Researcher: The site on RuvC, a crossover junction endodeoxyribonuclease from Prevotella, mixes oily helical surface with polar side chains and exposed backbone. How does a nanobody cover the oily parts while satisfying the polar ones?

The target: MKVLGIDPGKGGGLAVIDSESHEVIDVTAMPETLADISDFVERHKDAQCAYIEIVHSMPKQGVSSTFTFGQFYGYVQMAVACHKIRCIDVLPSKWQTALSVKSKKDESYTQHKTRLKGKAQQLFPKTKVTLKNADALLIAEYGRMKENGSL

The starting nanobody, numbered sequentially rather than by an antibody scheme: QVQLVESGGGLVQAGDSLRLSCAASGRTSGIVVSAWFRQAPGKEREFVAAILWPGGITYYADSVRGRFTISKDNAKNTVNLRMNSLKSEDTAIYYCAALVIEIDSDGGFYHFKWYWGQGTQVTVSS

Structure prediction before any mutation:
């Protein structure tokens, strides 16, 4: 069973893991164009499900950039939907709690991102994990655990 | 909040064309995606077509690409689906949907919510 993990936004990524072998089938930093995102999803249209992180905009983010992000977010959901892939929304807190990687009280944003990368690298030692693709891999791992009943 | 009302459904023959319209009202300035979905009896709801606001980029399910055209009319806040070369397998209830940016009641965060219309029946005979 293939599980697709989606960390939306230009700083995020796309990941596909095999739930049985626990191997990474494909992973990328979020492509710059909508066509490349669509091509990635199409190459994995046999995926059983997709887990996409629910995204909240911060109050200081401009209205224009929030609207542009919303278009991007909606397009990613439609690229998944057009192949009849079951798509499940997941809160950041939920997948981070399940993987024991929630931020700590004194932890900076950069320190937390590094720890997320480290966790993803530990789970997938044969994959080149980056700061950009780490969250997508962890979201896919959360999806694997949910689909296998391990949570 | 946004309200969506579909129109233009009906009974047609295979090979015919039909045009569906979706009128949006309420707080429509937050719409980022408009889409059409359909549900045939005994089947799951499936994606048909989408259009982005305001740029107009479109996306289609493989089953309708080349036959259906999604478009928008900014002045009327409507989204249209022109369906050409209809087949019996296009028989379904067609739903308009919109993805909308909303601000939480405290004004601190934005979130994204899908709104759905009531649906309009399209039946394609023989």
């Amino acid at each position: 069973m293939k599980v697709l993990g989606i960390d939306p936004g230009k700083g995020g990524g796309l990941a596909v893991i095999d739930s049985e072998s626990h191997e990474v089938i494909d992973v990328t930093a979020m492509p710059e164009t909508l066509a490349d995102i669509s091509d990635f999803v199409e190459r994995h249209k046999d995926a059983q499900c997709a887990y996409i992180e629910i995204v909240h905009s911060m109050p200081k983010q401009g209205v224009s950039s929030t609207f542009t992000f919303g278009q991007f977010y909606g397009y990613v959901q439609m690229a998944v939907a057009c192949h009849k892939i079951r798509c499940i929304d997941v809160l950041p807190s939920k997948w981070q709690t399940a993987l024991s990687v929630k931020s700590k009280k004194d932890e900076s944003y950069t320190q937390h991102k590094t720890r997320l990368k480290g966790k993803a690298q530990q789970l997938f030692p044969k994959t080149k994990v980056t700061l950009k693709n780490a969250d997508a891999l962890l979201i896919a791992e959360y999806g694997r655990m949910k689909e296998n009943g391990s949570l | 909040q946004v309200q969506l009302v579909e129109s233009g459904g009906g009974l047609v023959q295979a090979g015919d064309s039909l045009r569906l319209s979706c009128a949006a009202s309420g707080r429509t300035s937050g719409i980022v995606v408009s889409a059409w979905f359909r549900q045939a009896p005994g089947k799951e709801r499936e994606f048909v077509a989408a259009i982005l606001w305001p740029g107009g980029i479109t996306y289609y399910a493989d089953s309708v690409r080349g036959r259906f055209t999604i478009s928008k009319d900014n002045a009327k806040n409507t989204v249209n689906l022109r369906m050409n070369s209809l087949k019996s397998e296009d028989t379904a209830i067609y739903y308009c949907a919109a993805l909308v940016i909303e601000i939480d009641s405290d004004g601190g965060f934005y979130h994204f919510k899908w709104y759905w219309g009531q649906g309009t029946q399209v039946t394609v005979s023989s």

Modeller: Every structure and outcome here is a computed prediction, with no assay behind it. Each candidate is compared with the working design, the best so far.

Researcher: The first candidate has G30F and V33L in CDR1. G30 grazes target F67, and V33 rests on target G74. Does it hold on as well?

Modeller: About as well, by prediction, so the starting design stays. L33 also reaches target M78, while F30 finds no lasting partner. The extra bulk seems to buy nothing.

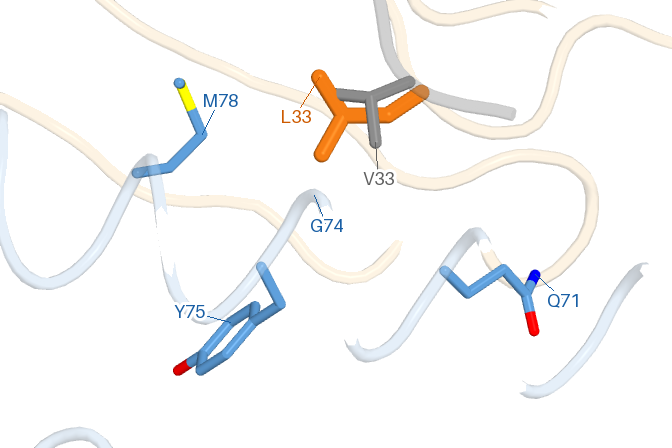
V33L beside target G74 and M78, with the old side chain gray, the new one orange and target residues blue. Dashes in these pictures mark polar contacts in a single prediction; the text follows the consensus of the predictions, so the two can differ.

Researcher: V32 in CDR1 lies against target F67 and G70. What would you expect from V32Y?

Modeller: Much weaker predicted binding, with no reliable docked arrangement. Glycine lets a neighbor come close to the helix, and a tyrosine ring probably needs more room than that leaves.

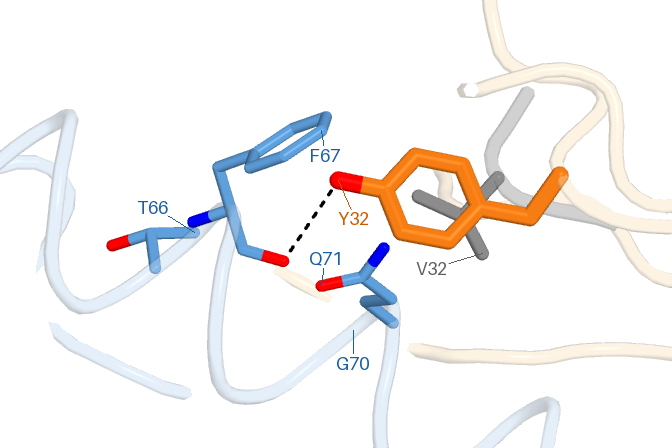
V32Y near target T66, F67, G70 and Q71.

Researcher: V32L, A35M and W114F: keep or toss? Besides V32's contacts, A35 in CDR1 brushes target M78, and W114 in CDR3 covers M78 and hydrogen-bonds to target Q77.

Modeller: Toss; predicted binding falls sharply, and the placement is uncertain. Phenylalanine lacks tryptophan's hydrogen-bond donor, and the other swaps add bulk, so any could be responsible.

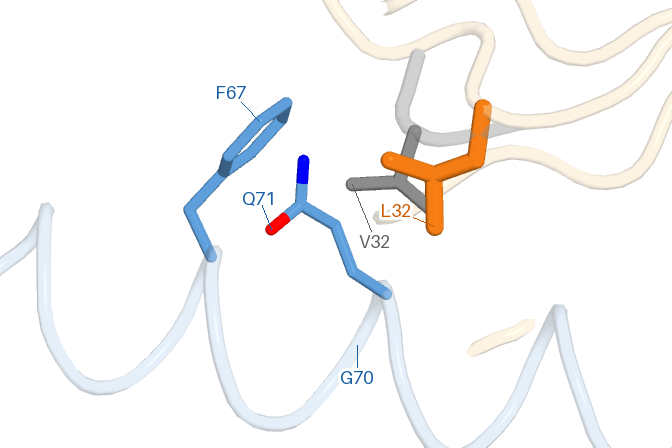
V32L near target F67, G70 and Q71.

Researcher: Take V32I with F109Y and F112P. In CDR3, F109 lies along target S57, M58 and P59, and F112 meets target F69, G70 and Y73. Does the grip last?

Modeller: No, it is predicted to be far weaker, with no trustworthy pose. Proline removes a ring and a backbone NH, a plausible cost, though nothing isolates it.

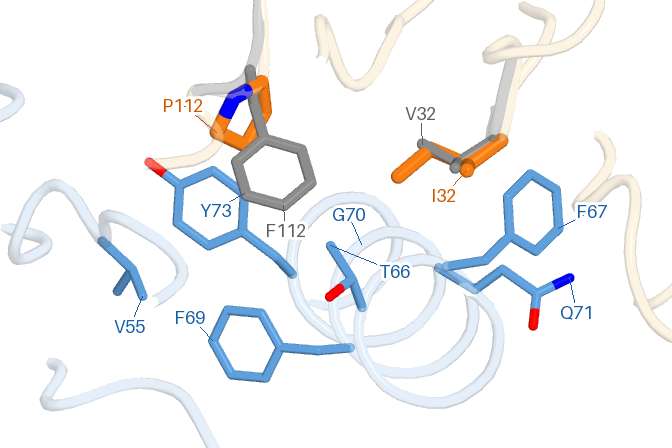
F112P and V32I, laid onto the earlier design's pose, near target F67, F69, G70 and Y73.

Researcher: What about I57T in CDR2, with L99M and Y110E in CDR3? I57 grazes target L34 and Y75, L99 skims the target helix from G70 to Q77, and Y110 leans on target T66.

Modeller: Expect weaker binding. T57 loses touch, M99 meets target G70, and E110 contacts target K60 and hydrogen-bonds to T66 and M58's backbone. Those bonds may not repay the lost hydrophobic surface.

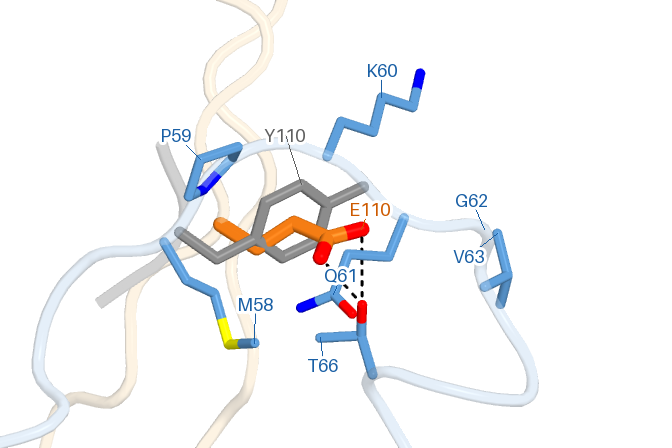
Y110E among target M58, K60, V63 and T66.

Researcher: S29 in CDR1 only brushes target F67. Keep or toss S29Y?

Modeller: Keep; predicted binding improves, and this becomes the working design. Y29 also only brushes F67, so the contacts don't explain the gain.

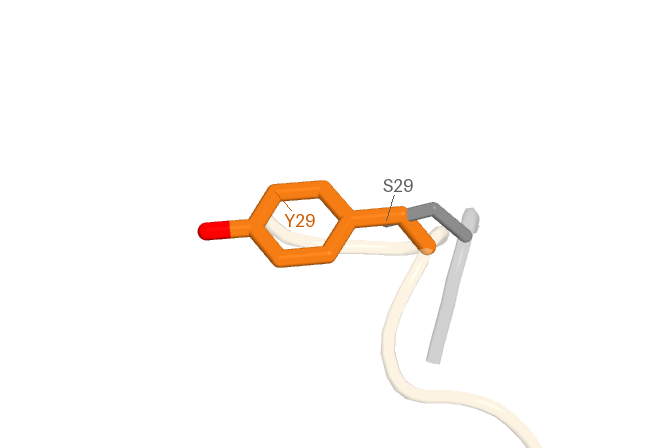
S29Y, with no target residue close enough to draw.

Researcher: Now L52F, P54N and G55D in CDR2. L52 lightly touches target Q71 and Y75, P54 sits on target F67, and G55 grazes Q71. Does this hold on as well?

Modeller: Yes, and far better in the prediction, so all three carry forward. F52 covers target G74, Y75 and M78. N54 and D55 hydrogen-bond to target Q71, and D55 also to Y75, though binder V32, V33 and F37 each lose a contact. A ring on the oily patch with polar partners alongside seems to suit this helix, but the credit is shared.

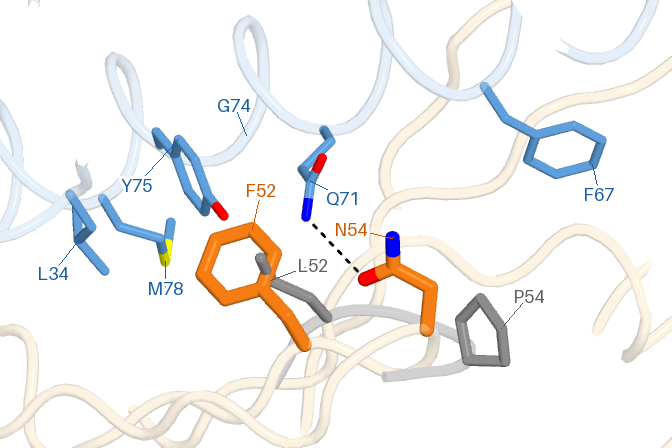
L52F and P54N near target F67, Q71, G74, Y75 and M78.

Researcher: With F52 on target G74, Y75 and M78, what would F52H do?

Modeller: Expect much weaker binding. H52 touches target Q71 and hydrogen-bonds to Y75, but leaves G74 and M78. A smaller, polar ring probably covers this patch poorly.

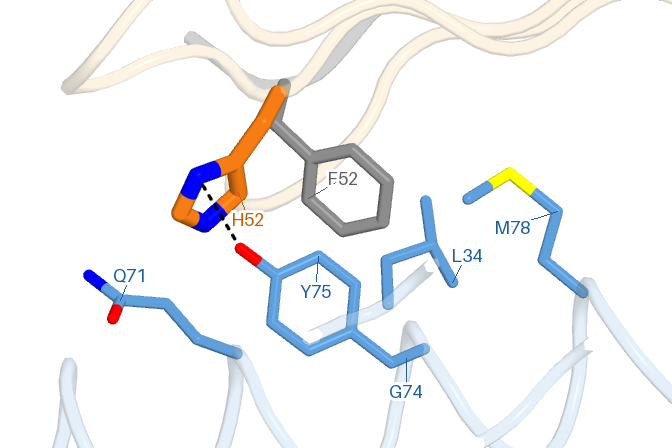
F52H near target Q71, G74, Y75 and M78.

Researcher: F52N changes the same ring, and comes with G107W at a CDR3 position that has no steady partner. Keep or toss?

Modeller: Toss; modelled binding is far worse, with no dependable pose. Asparagine may suit the oily patch as poorly as histidine, though W107 could also interfere.

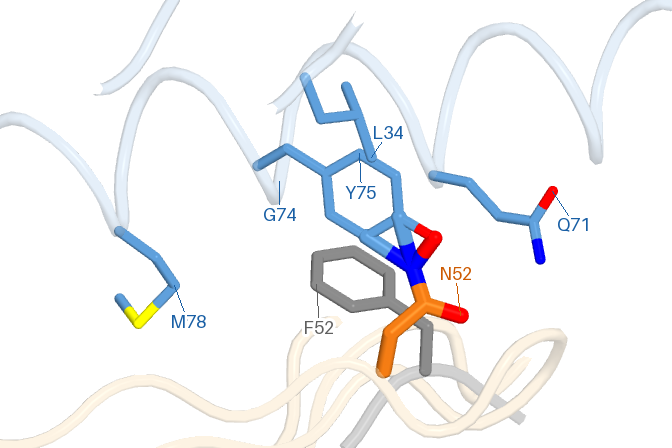
F52N near target G74, Y75 and M78.

Researcher: And F52W with L99S, where L99 now rests on target Y73? Does that hold on as well?

Modeller: No, far less well by prediction. W52 reaches target L34, Y75 and M78 but not G74, S99 leaves Y73, and binder N54 loses its bond to target Q71. The bigger ring may shift the fit, or serine may leave a gap.

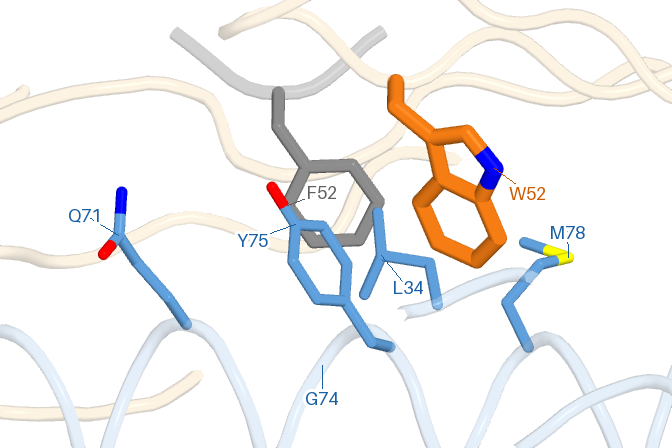
F52W near target L34, G74, Y75 and M78.

Researcher: Y110 now lies against target K60 and T66 and pairs backbones with target M58. What would you expect from Y110Q?

Modeller: A large predicted loss. Q110 hydrogen-bonds to T66 but gives up K60 and the backbone pairing, and binder D55 and Y59 each lose a hydrogen bond. The ring probably helps seat CDR3.

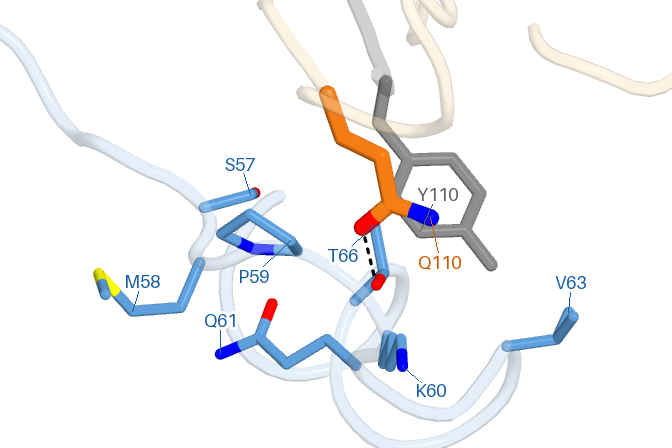
Y110Q near target M58, K60 and T66.

Researcher: S34T in CDR1 and G107D in CDR3 replace residues with no steady target contact. Keep or toss?

Modeller: Keep both in the working design; predicted binding improves. Neither gains a partner, but binder I103 and S105 form backbone hydrogen bonds with target K60, and Y110 reaches target V63. Binder N54's bond to target Q71 goes, as do two contacts with target G70. The benefit may come indirectly through loop shape.

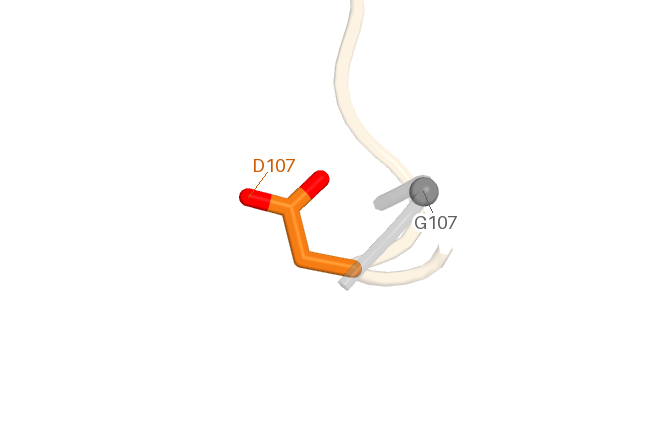
G107D, with no target residue close enough to draw.

Researcher: Consider Y59V, L99H and G108R. Y59 in CDR2 spans target L34, M78, A79 and C82 and hydrogen-bonds to target S38. L99 skims the helix, and G108 in CDR3 pairs backbones with target K60. Does the hold survive?

Modeller: It is predicted to weaken greatly. V59 retains only M78 and C82, and H99 meets target Y73. R108 keeps its pairing, but binder I103 and S105 lose theirs with K60. Shrinking Y59 is a likely contributor.

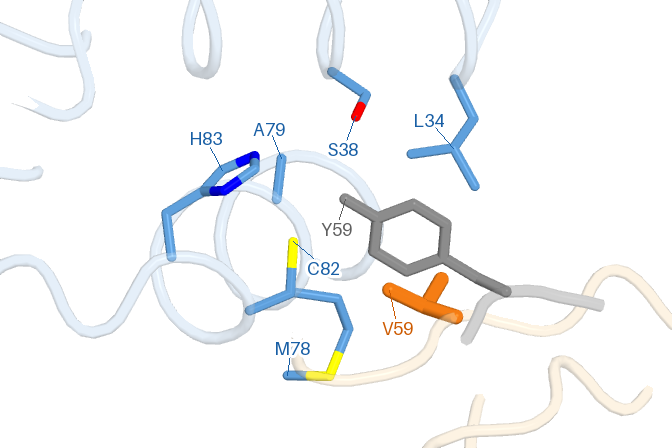
Y59V near target L34, S38, M78 and C82.

Researcher: What would F109D, Y110L and H111R do in CDR3? F109 covers target S57 to P59, Y110 spans target K60, G62, V63 and T66, and H111 touches S57.

Modeller: Expect far weaker binding. D109 loses P59, L110 keeps only T66 and the backbone bond to M58, and R111 moves to target H56. Binder I103, S105 and G108 all release K60. Removing both large rings plausibly loosens the loop.

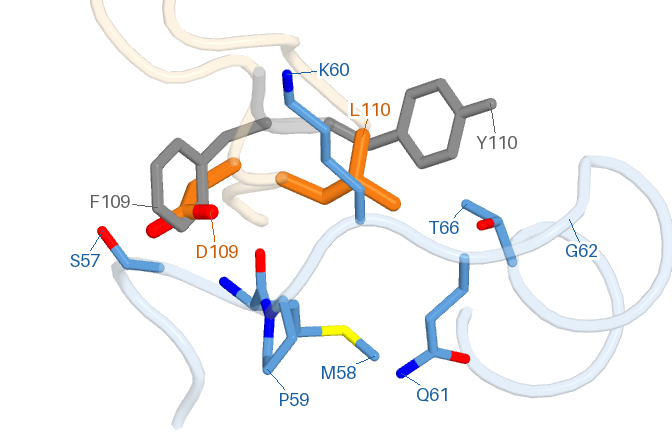
Y110L and F109D near target M58, P59, K60 and T66.

Researcher: Y59G alone changes the tyrosine that stretches from target L34 and S38 to C82. Keep or toss?

Modeller: Toss; computed binding drops steeply. G59 merely grazes target M78 and C82, and binder W114 loses its bond to target Q77. The tyrosine apparently bridges two helices, though this can't separate its ring's role from its hydroxyl's.

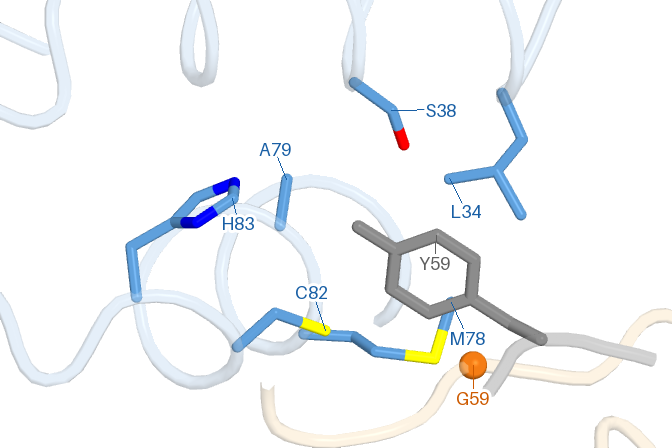
Y59G near target L34, S38, M78 and C82.

Researcher: A35 just brushes target M78. With A35M alone, does the binder hold on as well?

Modeller: No, much less well in the model. M35 presses on M78, but binder D55, Y59 and F112 lose contacts with target Y75, A79 and Y73, respectively. The longer chain probably crowds an occupied space.

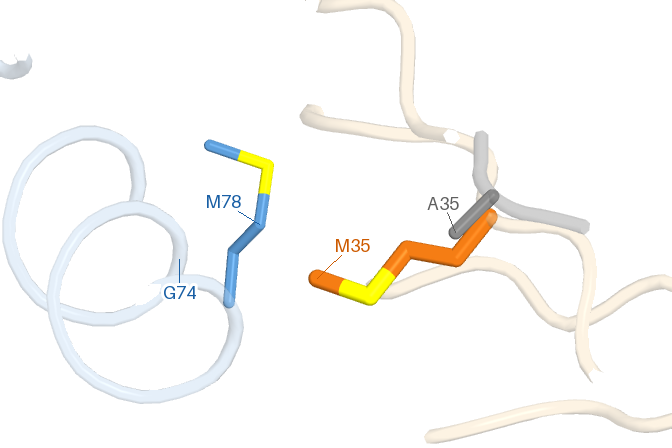
A35M near target G74 and M78.

Researcher: Which design comes out best?

Modeller: The one carrying S29Y, S34T, L52F, P54N, G55D and G107D, predicted to bind far better than the start, with a confidently modelled interface.

Its sequence: QVQLVESGGGLVQAGDSLRLSCAASGRTYGIVVTAWFRQAPGKEREFVAAIFWNDGITYYADSVRGRFTISKDNAKNTVNLRMNSLKSEDTAIYYCAALVIEIDSDDGFYHFKWYWGQGTQVTVSS

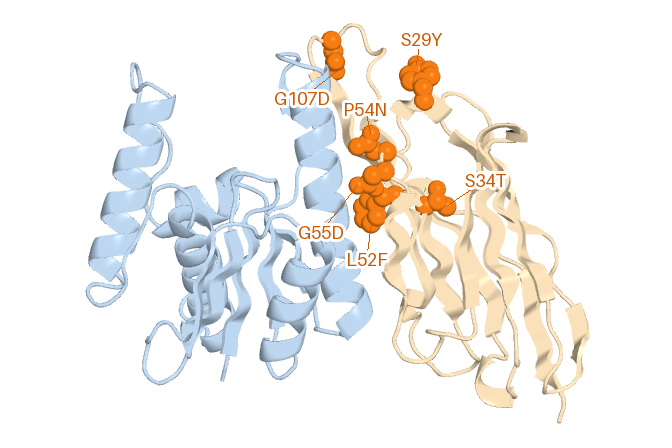
The whole final complex, with the target pale blue, the binder pale orange and side chains that differ from the start as orange spheres.

Researcher: So what does this target want from a binder?

Modeller: The predictions favor aromatic cover around target M78: phenylalanine at binder 52 and tyrosine at 59, alongside F47 and W114. They favor polar partners at the edges, with binder D55 meeting target Q71 and Y75, and binder E46 forming a salt bridge with target K84, though neither is tested alone. In CDR3 they favor tyrosine at 110, flanked by the rings of F109 and F112, with backbone hydrogen bonds to target H56, M58 and K60.

They favor keeping binder V32 and A35 small. Avoid extra bulk there, and avoid trading the rings at 52, 59 or 110 for small or polar side chains, even when a new hydrogen bond appears.